Student: What is the target?

Tutor: A radical SAM protein from Acidobacteriota, possibly just one domain. The site is largely hydrophobic, formed by helices near both ends of the chain and a neighbouring loop. All structures and binding effects here come from computation, not measurement.

Student: Here is the target sequence: MVVRAFRSGDHPVAAHLVVTRRCNLSCSYCNEFDTFSRPVPFEDLERRVDRLAQMGTAIITLSGGEPLLHPELDRLVRAIRQRGILATLLTNGTLLTAERIETLNRAGLDQLQISIDQVKPDTNSRKCLQVLDRKLRLLAEYAEFDVNINTVLGGPLGQAEDALTIARRAKSMGFSGTVGLIHDGTGKAIALSARQRQVQKSIIALNKPFYSFARYDRFQENLAEGKPNDWHCRAGSRYLYVCEDGRVHLCSQQRGYPAIPLDRYGKQEFLREYRSRKPCSPYCTISCVHKVAALDKFRESPVEALLDLSEAYGQSRSLENLPLPVRVMTWMFLTGKPRRLFAKAAIRVFGADAPGA

And the starting minibinder: DDFDFDLDFLDDDEDSDDLRKYLKRIFIKQLILLLLMNIDYARKNSDKPFNEKELIKQLIQLVIIYIGMVEYLIREYKK

Predicted complex (target, then binder):
Amino acid sequence: MVVRAFRSGDHPVAAHLVVTRRCNLSCSYCNEFDTFSRPVPFEDLERRVDRLAQMGTAIITLSGGEPLLHPELDRLVRAIRQRGILATLLTNGTLLTAERIETLNRAGLDQLQISIDQVKPDTNSRKCLQVLDRKLRLLAEYAEFDVNINTVLGGPLGQAEDALTIARRAKSMGFSGTVGLIHDGTGKAIALSARQRQVQKSIIALNKPFYSFARYDRFQENLAEGKPNDWHCRAGSRYLYVCEDGRVHLCSQQRGYPAIPLDRYGKQEFLREYRSRKPCSPYCTISCVHKVAALDKFRESPVEALLDLSEAYGQSRSLENLPLPVRVMTWMFLTGKPRRLFAKAAIRVFGADAPGA
Amino acid sequence: DDFDFDLDFLDDDEDSDDLRKYLKRIFIKQLILLLLMNIDYARKNSDKPFNEKELIKQLIQLVIIYIGMVEYLIREYKK
Repeated sequence: MVVRAFRSGDHPVAAHLVVTRRCNLSCSYCNEFDTFSRPVPFEDLERRVDRLAQMGTAIITLSGGEPLLHPELDRLVRAIRQRGILATLLTNGTLLTAERIETLNRAGLDQLQISIDQVKPDTNSRKCLQVLDRKLRLLAEYAEFDVNINTVLGGPLGQAEDALTIARRAKSMGFSGTVGLIHDGTGKAIALSARQRQVQKSIIALNKPFYSFARYDRFQENLAEGKPNDWHCRAGSRYLYVCEDGRVHLCSQQRGYPAIPLDRYGKQEFLREYRSRKPCSPYCTISCVHKVAALDKFRESPVEALLDLSEAYGQSRSLENLPLPVRVMTWMFLTGKPRRLFAKAAIRVFGADAPGA
Repeated sequence: DDFDFDLDFLDDDEDSDDLRKYLKRIFIKQLILLLLMNIDYARKNSDKPFNEKELIKQLIQLVIIYIGMVEYLIREYKK
């Protein structure tokens, strides 16, 4: 499934699937929950998973209000995995127990993400380290899936030092970590102070992999400085947001459009949104869509993507800054003199199976 | 390496072309060399206790990128 995302752009990569609008929290900033909707019936969710599988989707992210309130969540995770799709879960974490974690293990969950806003609770958020630390210890002991702790910077939530404290705690438990920017009610990030930017860099450095083939942290650097990004948002095509009623929306911040039933979301709708330019994109904070765009840039223009990446490894924009393994692959396939010979060989070996441009 | 075994599908193609089989083995050997280079790079550039889970994730990413670059190369040549 992930390999297919690199081969072509004619199918979704990631889908966000809302399983319930109910939540056990009422965070002041959240627009994703209600107090009256019933959980989506499993049979409806299974049909939506089947449709997403037919479309070639690689990753389904389960969300809502609080997905752990869905009575058949483990059954849904299993259904996703049985279709060869990666299953991820966004949760506030407050309902986790050792038993629930082991149930998710048996269902085959691939990743769980918790966003932690601050160290101590306040009137805006109960998503804090003080409340969640016991749950993190249970995850460290029992989880067989990847655990990601997303910290936040900006806006009225928490202090910058809190984000660093949370990130260090997560790392000490063996979790992966990310940092998010809080957006206003219109989805725009507010520029960070110099201190907040220093903390952001520290958190990114704490969680940096050995090396990478893509650089999607660049968009956060621009947003942290209050600068726009020039990128192609492919929400509605490479990324799908499926609401509780089974309709497709562009994303969580642009709900209401196109609002087309998933069963009727076909090639025309995909191509329209693949090609469209979105006016919200310059200041967009949604990491999932930025990640898909980074993958598409690498697939379409790998030398330019690697030049963007090279700035993370040196003072200049140069392929020579790249780690040795990345440089070798770049030379072999993209820039080296014998690349045409490799192309002829690849076509001879793989040509019948290779997709067109 | 289980990956090498999965990539050897010469019999499925039914082609008796010895050149094609030879070239496929060269691509497999290139991938193995890159995997070994990545392990060496990770050992030399890690200041922390070796994290085998993170290394395995990185090696899987390398395989995916290798396949993607081969596919890109084919697309560009067909233009």

What happens on swapping the binder's Tyr72 to Met?

Tutor: Tyr72, in helix 3, rests against the target's Pro302 and Leu334. Predicted binding is weaker, so the start remains the parent sequence. The variant cannot be placed reliably, which leaves the cause uncertain.

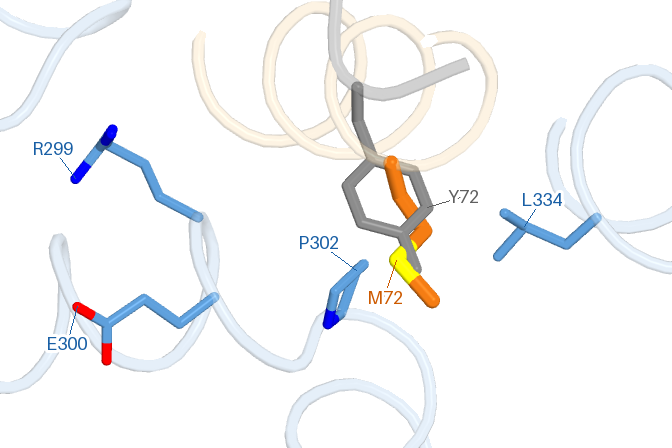
Tyr72 to Met near Pro302 and Leu334, with the old side chain gray, the new orange and target residues blue. Throughout, dashed lines are the polar contacts of just the one model drawn; only those that persist from model to model count as bonds in the text.

Student: What about Leu34 to Phe, Glu71 to Met and Arg75 to Asp together?

Tutor: Leu34, in helix 2, meets the target's Val328 and Met329. In helix 3, Glu71 forms a salt bridge with target Arg7, and Arg75 hydrogen-bonds to target Arg299's backbone. Predicted binding hardly moves, and none is kept. Phe34 retains only Met329, Met71 finds target Val3, and Asp75 has no lasting partner. Gains and losses may cancel.

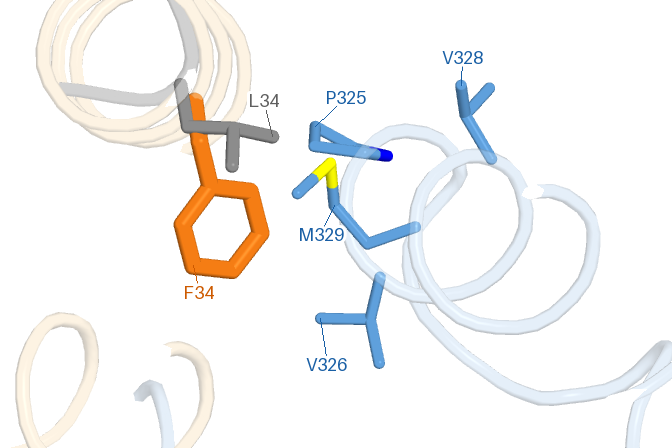
Leu34 to Phe beside the target's Val328 and Met329.

Student: And Glu71 to Phe alone?

Tutor: Glu71 has that salt bridge to target Arg7. Predicted binding is stronger, and Phe71 joins the parent sequence. Its ring lies against the target's Val3, Phe6 and Arg7, probably burying enough nonpolar surface to outweigh the lost charge pair.

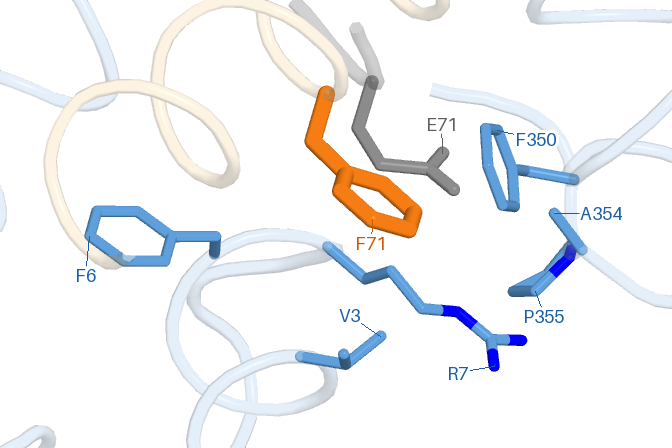
Glu71 to Phe by the target's Val3, Phe6 and Arg7.

Student: Leu7 to Phe with Asp11 to Lys?

Tutor: The binder's Leu7, in a loop, touches target Leu341 and Lys344; Asp11, in helix 1, has no consistent contact. Modelled binding is similar, so neither stays. Phe7 keeps Leu341 and Lys11 finds no partner, apparently adding little.

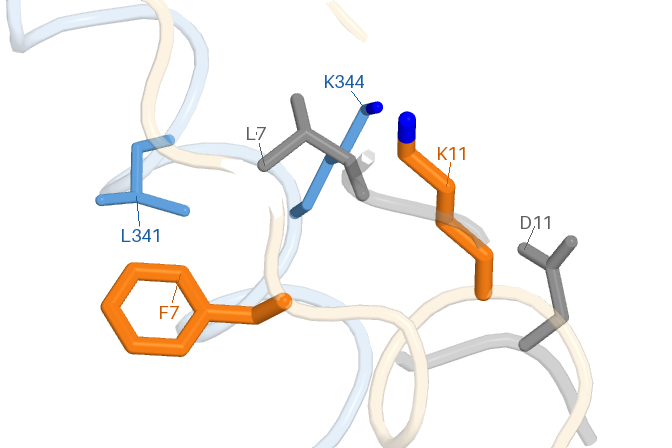
Leu7 to Phe and Asp11 to Lys near target Leu341 and Lys344, with the old binder overlaid on the new pose.

Student: How does Ile67 to Thr fare?

Tutor: Ile67, in helix 3, contacts the target's Val3 and Phe6. Predicted binding holds level, and the parent sequence stands. Thr67 meets Val2 and Val3 instead, suggesting that a smaller branched side chain suffices.

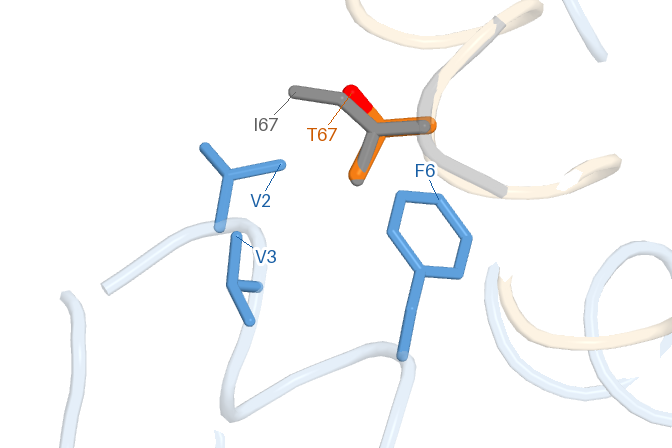
Ile67 to Thr beside the target's Val2, Val3 and Phe6.

Student: Take Asp13 to Gln, Tyr41 to Trp and Gln61 to Thr.

Tutor: Asp13, in a loop, pairs with target Arg348. Tyr41, in helix 2, covers the target's Phe210, Pro323, Leu324 and Pro325, while Gln61, in helix 3, touches target Tyr211. The trio gives stronger predicted binding and is carried forward. Gln13 hydrogen-bonds to Arg348 through backbone, Trp41 keeps all but Phe210, and Thr61 adds target Phe213. Better nonpolar packing may help, but no single swap can be credited.

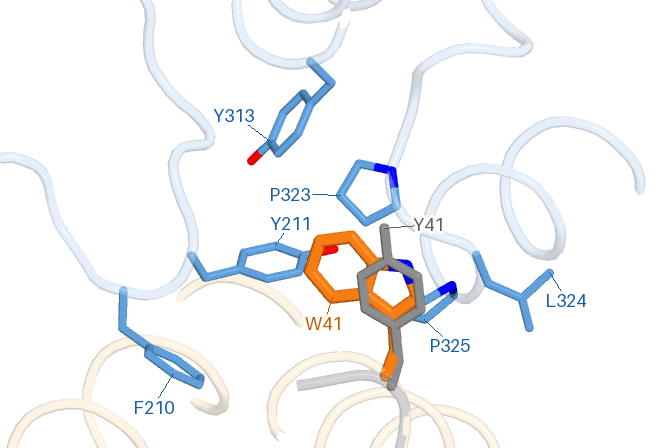
Tyr41 to Trp near the target's Phe210, Pro323, Leu324 and Pro325.

Student: What of Phe27 to Val, Gln58 to Val and Lys78 to Thr?

Tutor: Phe27, in helix 2, nestles among the target's Phe342, Ala345, Ala346, Val349 and Phe350. In helix 3, Gln58 touches target Phe210 and Tyr211, and Lys78 meets target Ile347 and hydrogen-bonds to Gly351's backbone. Predicted binding is far weaker, and the variant is dropped. Val27 loses hold of the patch, Val58 only grazes Tyr211, and Thr78 keeps just Ile347. The missing ring is a likely cause, though not isolated.

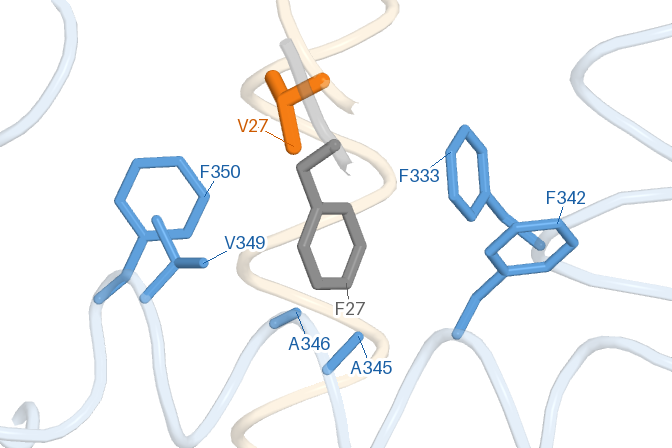
Phe27 to Val amid the target's Phe342, Ala345, Ala346, Val349 and Phe350.

Student: Suppose we swap Trp41 to Tyr, Ile65 to Leu and Ile74 to Val?

Tutor: Trp41 covers the target's Pro323 through Pro325. In helix 3, Ile65 meets target Phe213, Phe298 and Met329, and Ile74 meets target Ala346, Ile347 and Phe350. The binding prediction is essentially unchanged, so the parent sequence stays. Tyr41 regains target Phe210, Leu65 trades Phe213 for Tyr211, and Val74 loses Phe350. These positions seem to tolerate similar side chains.

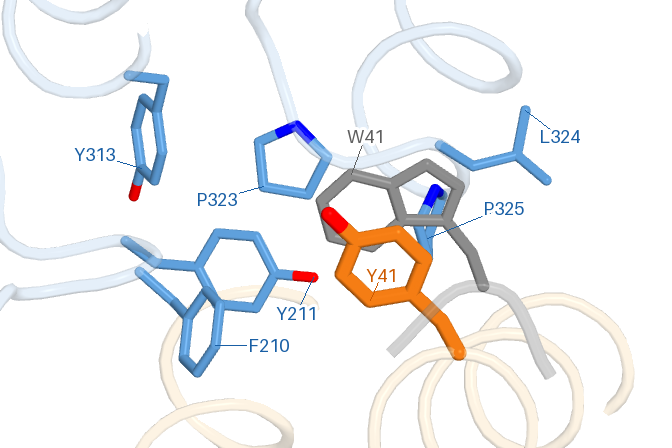
Trp41 to Tyr near the target's Phe210, Pro323, Leu324 and Pro325.

Student: And Asp6 to Phe?

Tutor: This binder loop residue just brushes target Leu341. Computed binding stays about the same, and Asp remains. The ring settles against Leu341, but the binder's Leu10 loses that contact, so one may simply replace the other.

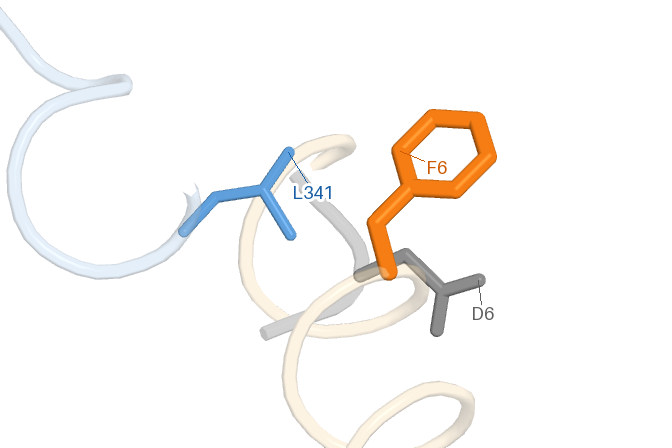
Asp6 to Phe beside the target's Leu341.

Student: What does Gln58 to Trp do?

Tutor: Gln58 lies against the target's Phe210 and Tyr211. This swap makes predicted binding weaker and is discarded. Trp58 keeps Tyr211 and reaches target Pro323, but loses Phe210, while the binder's Leu7 and Thr61 also shed contacts. Its bulk may shift how the binder sits.

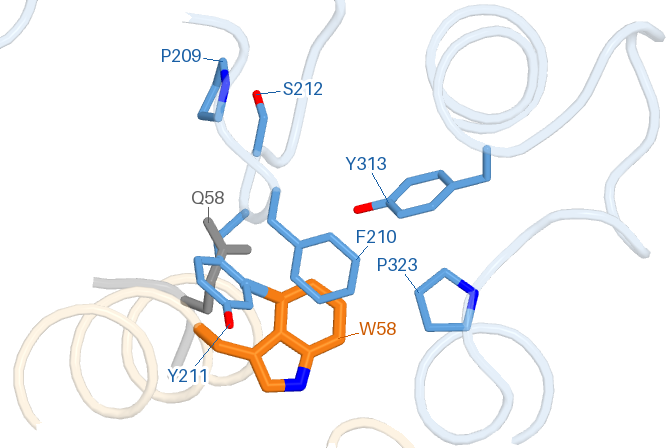
Gln58 to Trp among the target's Phe210, Tyr211 and Pro323.

Student: Phe71 to Tyr?

Tutor: In this parent sequence, Phe71 touches the target's Val3, Arg7 and Ala354. There is no appreciable change in predicted binding, so Phe stays. Tyr71 has the same partners, suggesting the ring matters and the hydroxyl adds little.

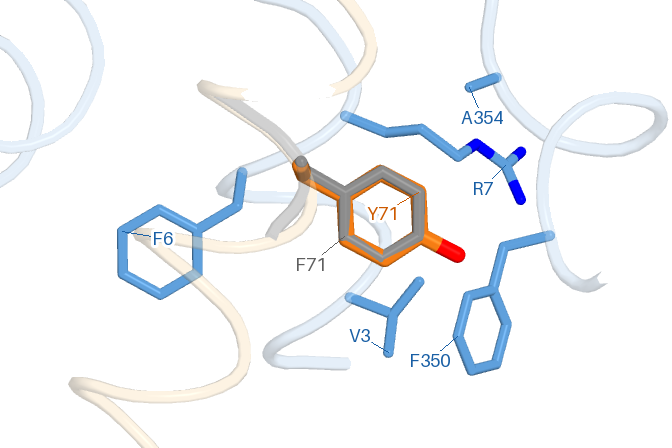
Phe71 to Tyr by the target's Val3, Arg7 and Ala354.

Student: How about Leu7 to Trp?

Tutor: The binder's Leu7 now rests on target Arg340 and Leu341. Modelled binding is comparable, and Leu is retained. Trp7 reaches target Lys337, Pro338 and Leu341, and binder Asp8 pairs with target Lys344. The contacts don't explain why this brings no gain.

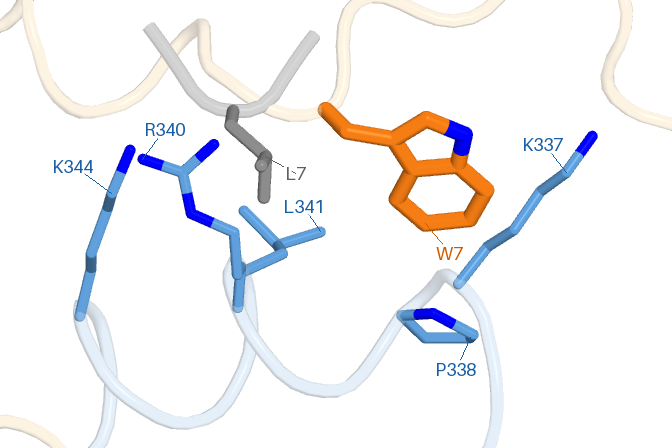
Leu7 to Trp near the target's Lys337, Pro338 and Leu341.

Student: And Leu7 to Val with Leu19 to Met?

Tutor: Leu7 has those same partners, and Leu19, in helix 2, leans on target Arg348. Predicted binding is again level, and neither is adopted. Val7 meets target Arg340, Leu341 and Lys344, while Met19 skims Arg348. Position 7 seems indifferent to hydrophobic size, perhaps because its loop can adjust.

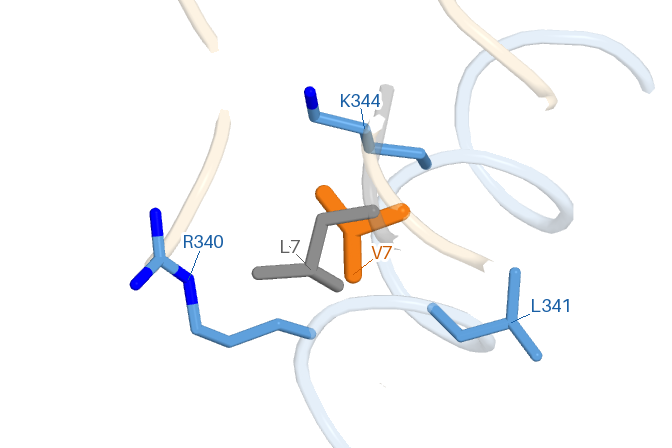
Leu7 to Val beside the target's Arg340, Leu341 and Lys344.

Student: What follows from Asn38 to Ser with Leu73 to Ile?

Tutor: Asn38, in helix 2, touches the target's Tyr211 and Pro325. Leu73, in helix 3, meets target Phe333, Arg339, Phe342 and Ala343. Predicted binding comes out stronger, and both enter the parent sequence. Ser38 contacts target Phe213 and Pro325, Ile73 keeps all but Arg339, and binder Trp41 gains a hydrogen bond to Tyr211. Serine may give the target's loop room to settle, but the swaps' effects cannot be separated.

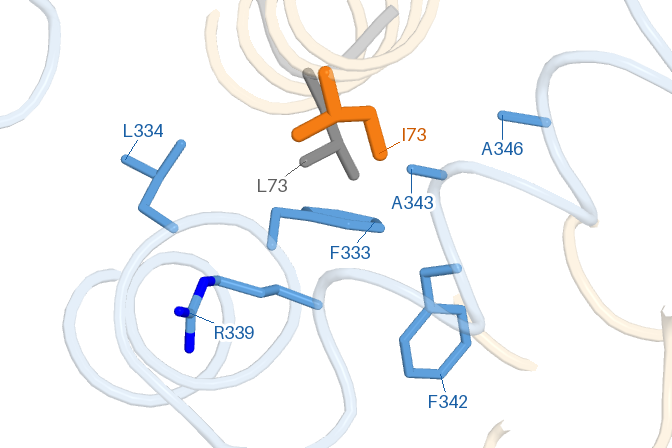
Leu73 to Ile among the target's Phe333, Arg339, Phe342 and Ala343.

Student: Asp15 to Glu with Phe27 to Tyr?

Tutor: Asp15, in a loop, lightly touches target Arg348, and Phe27 fills the patch from target Phe342 to Phe350. The pair is predicted to bind more weakly, so it is set aside. Glu15 has no stable contact. Tyr27 gains target Phe333 and hydrogen-bonds to the backbones of Phe342 and Ala346, but loses Val349 and Phe350. The hydroxyl may pull the ring off its hydrophobic seat, though Glu15 could contribute.

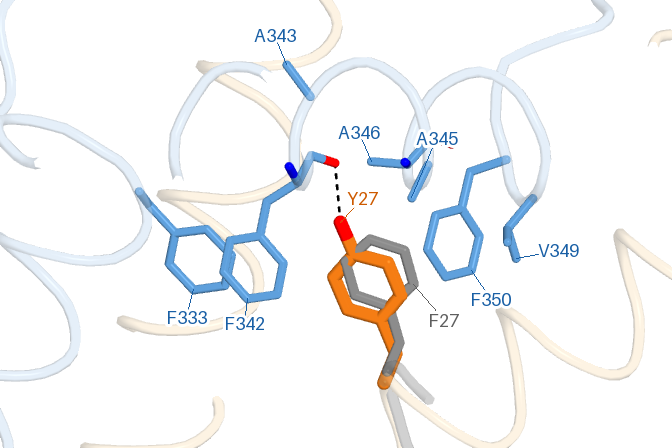
Phe27 to Tyr amid the target's Phe333, Phe342, Ala346, Val349 and Phe350.

Student: What about Asp6 to Phe, Thr61 to Arg and Met69 to Gln?

Tutor: Here the binder's Asp6 has no regular partner, and Thr61 grazes target Ala214. Met69, in helix 3, sits among the target's Phe298, Met329, Thr330, Phe333 and Leu334. Predicted binding is much weaker, and all are rejected. No trustworthy placement emerges, so new contacts are unknown. Asp6 to Phe was neutral earlier, which points toward polar Gln69 in a greasy pocket, bulky charged Arg61, or both.

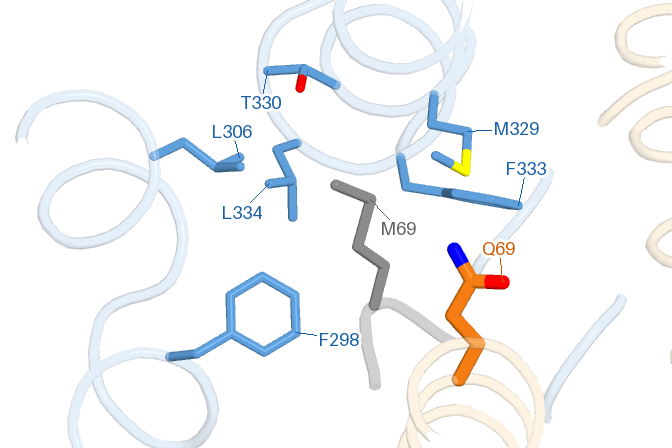
Met69 to Gln near target Phe298, Met329, Phe333 and Leu334, with the variant overlaid on the earlier design's pose.

Student: Which design is best overall?

Tutor: The one carrying Gln13, Ser38, Trp41, Thr61, Phe71 and Ile73. Its predicted binding is far stronger than the start's, and its interface is modelled with confidence.

Its sequence is: DDFDFDLDFLDDQEDSDDLRKYLKRIFIKQLILLLLMSIDWARKNSDKPFNEKELIKQLITLVIIYIGMVFYIIREYKK

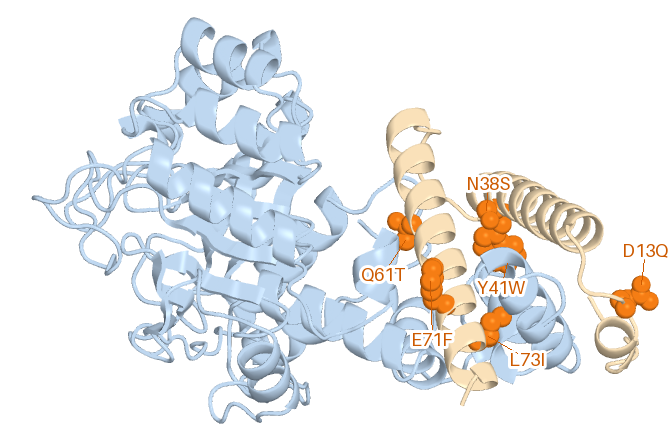
The final complex, with the target pale blue, the binder pale orange and side chains changed from the start as orange spheres.

Student: So what does this target want from a binder?

Tutor: The predictions favor a broad hydrophobic face on helices 2 and 3. That means Phe27 against the target's Phe342 to Phe350, Met69 by target Phe298 and Phe333, and Tyr72 by target Pro302 and Leu334, with aliphatic support at binder positions 65, 73 and 74. The clearest single gain is an aromatic ring at 71, near target Val3.

Around target Tyr211 and Pro325, they favor an aromatic at binder position 41, Gln at 58, and small residues at 38 and 61, though the evidence for 38, 41 and 61 comes from combined swaps. Binder positions 6, 7 and 67 look permissive.

Avoid Met at 72 and Trp at 58. With less certainty, avoid shrinking Phe27 or adding a hydroxyl to it, and avoid Gln at 69 or Arg at 61.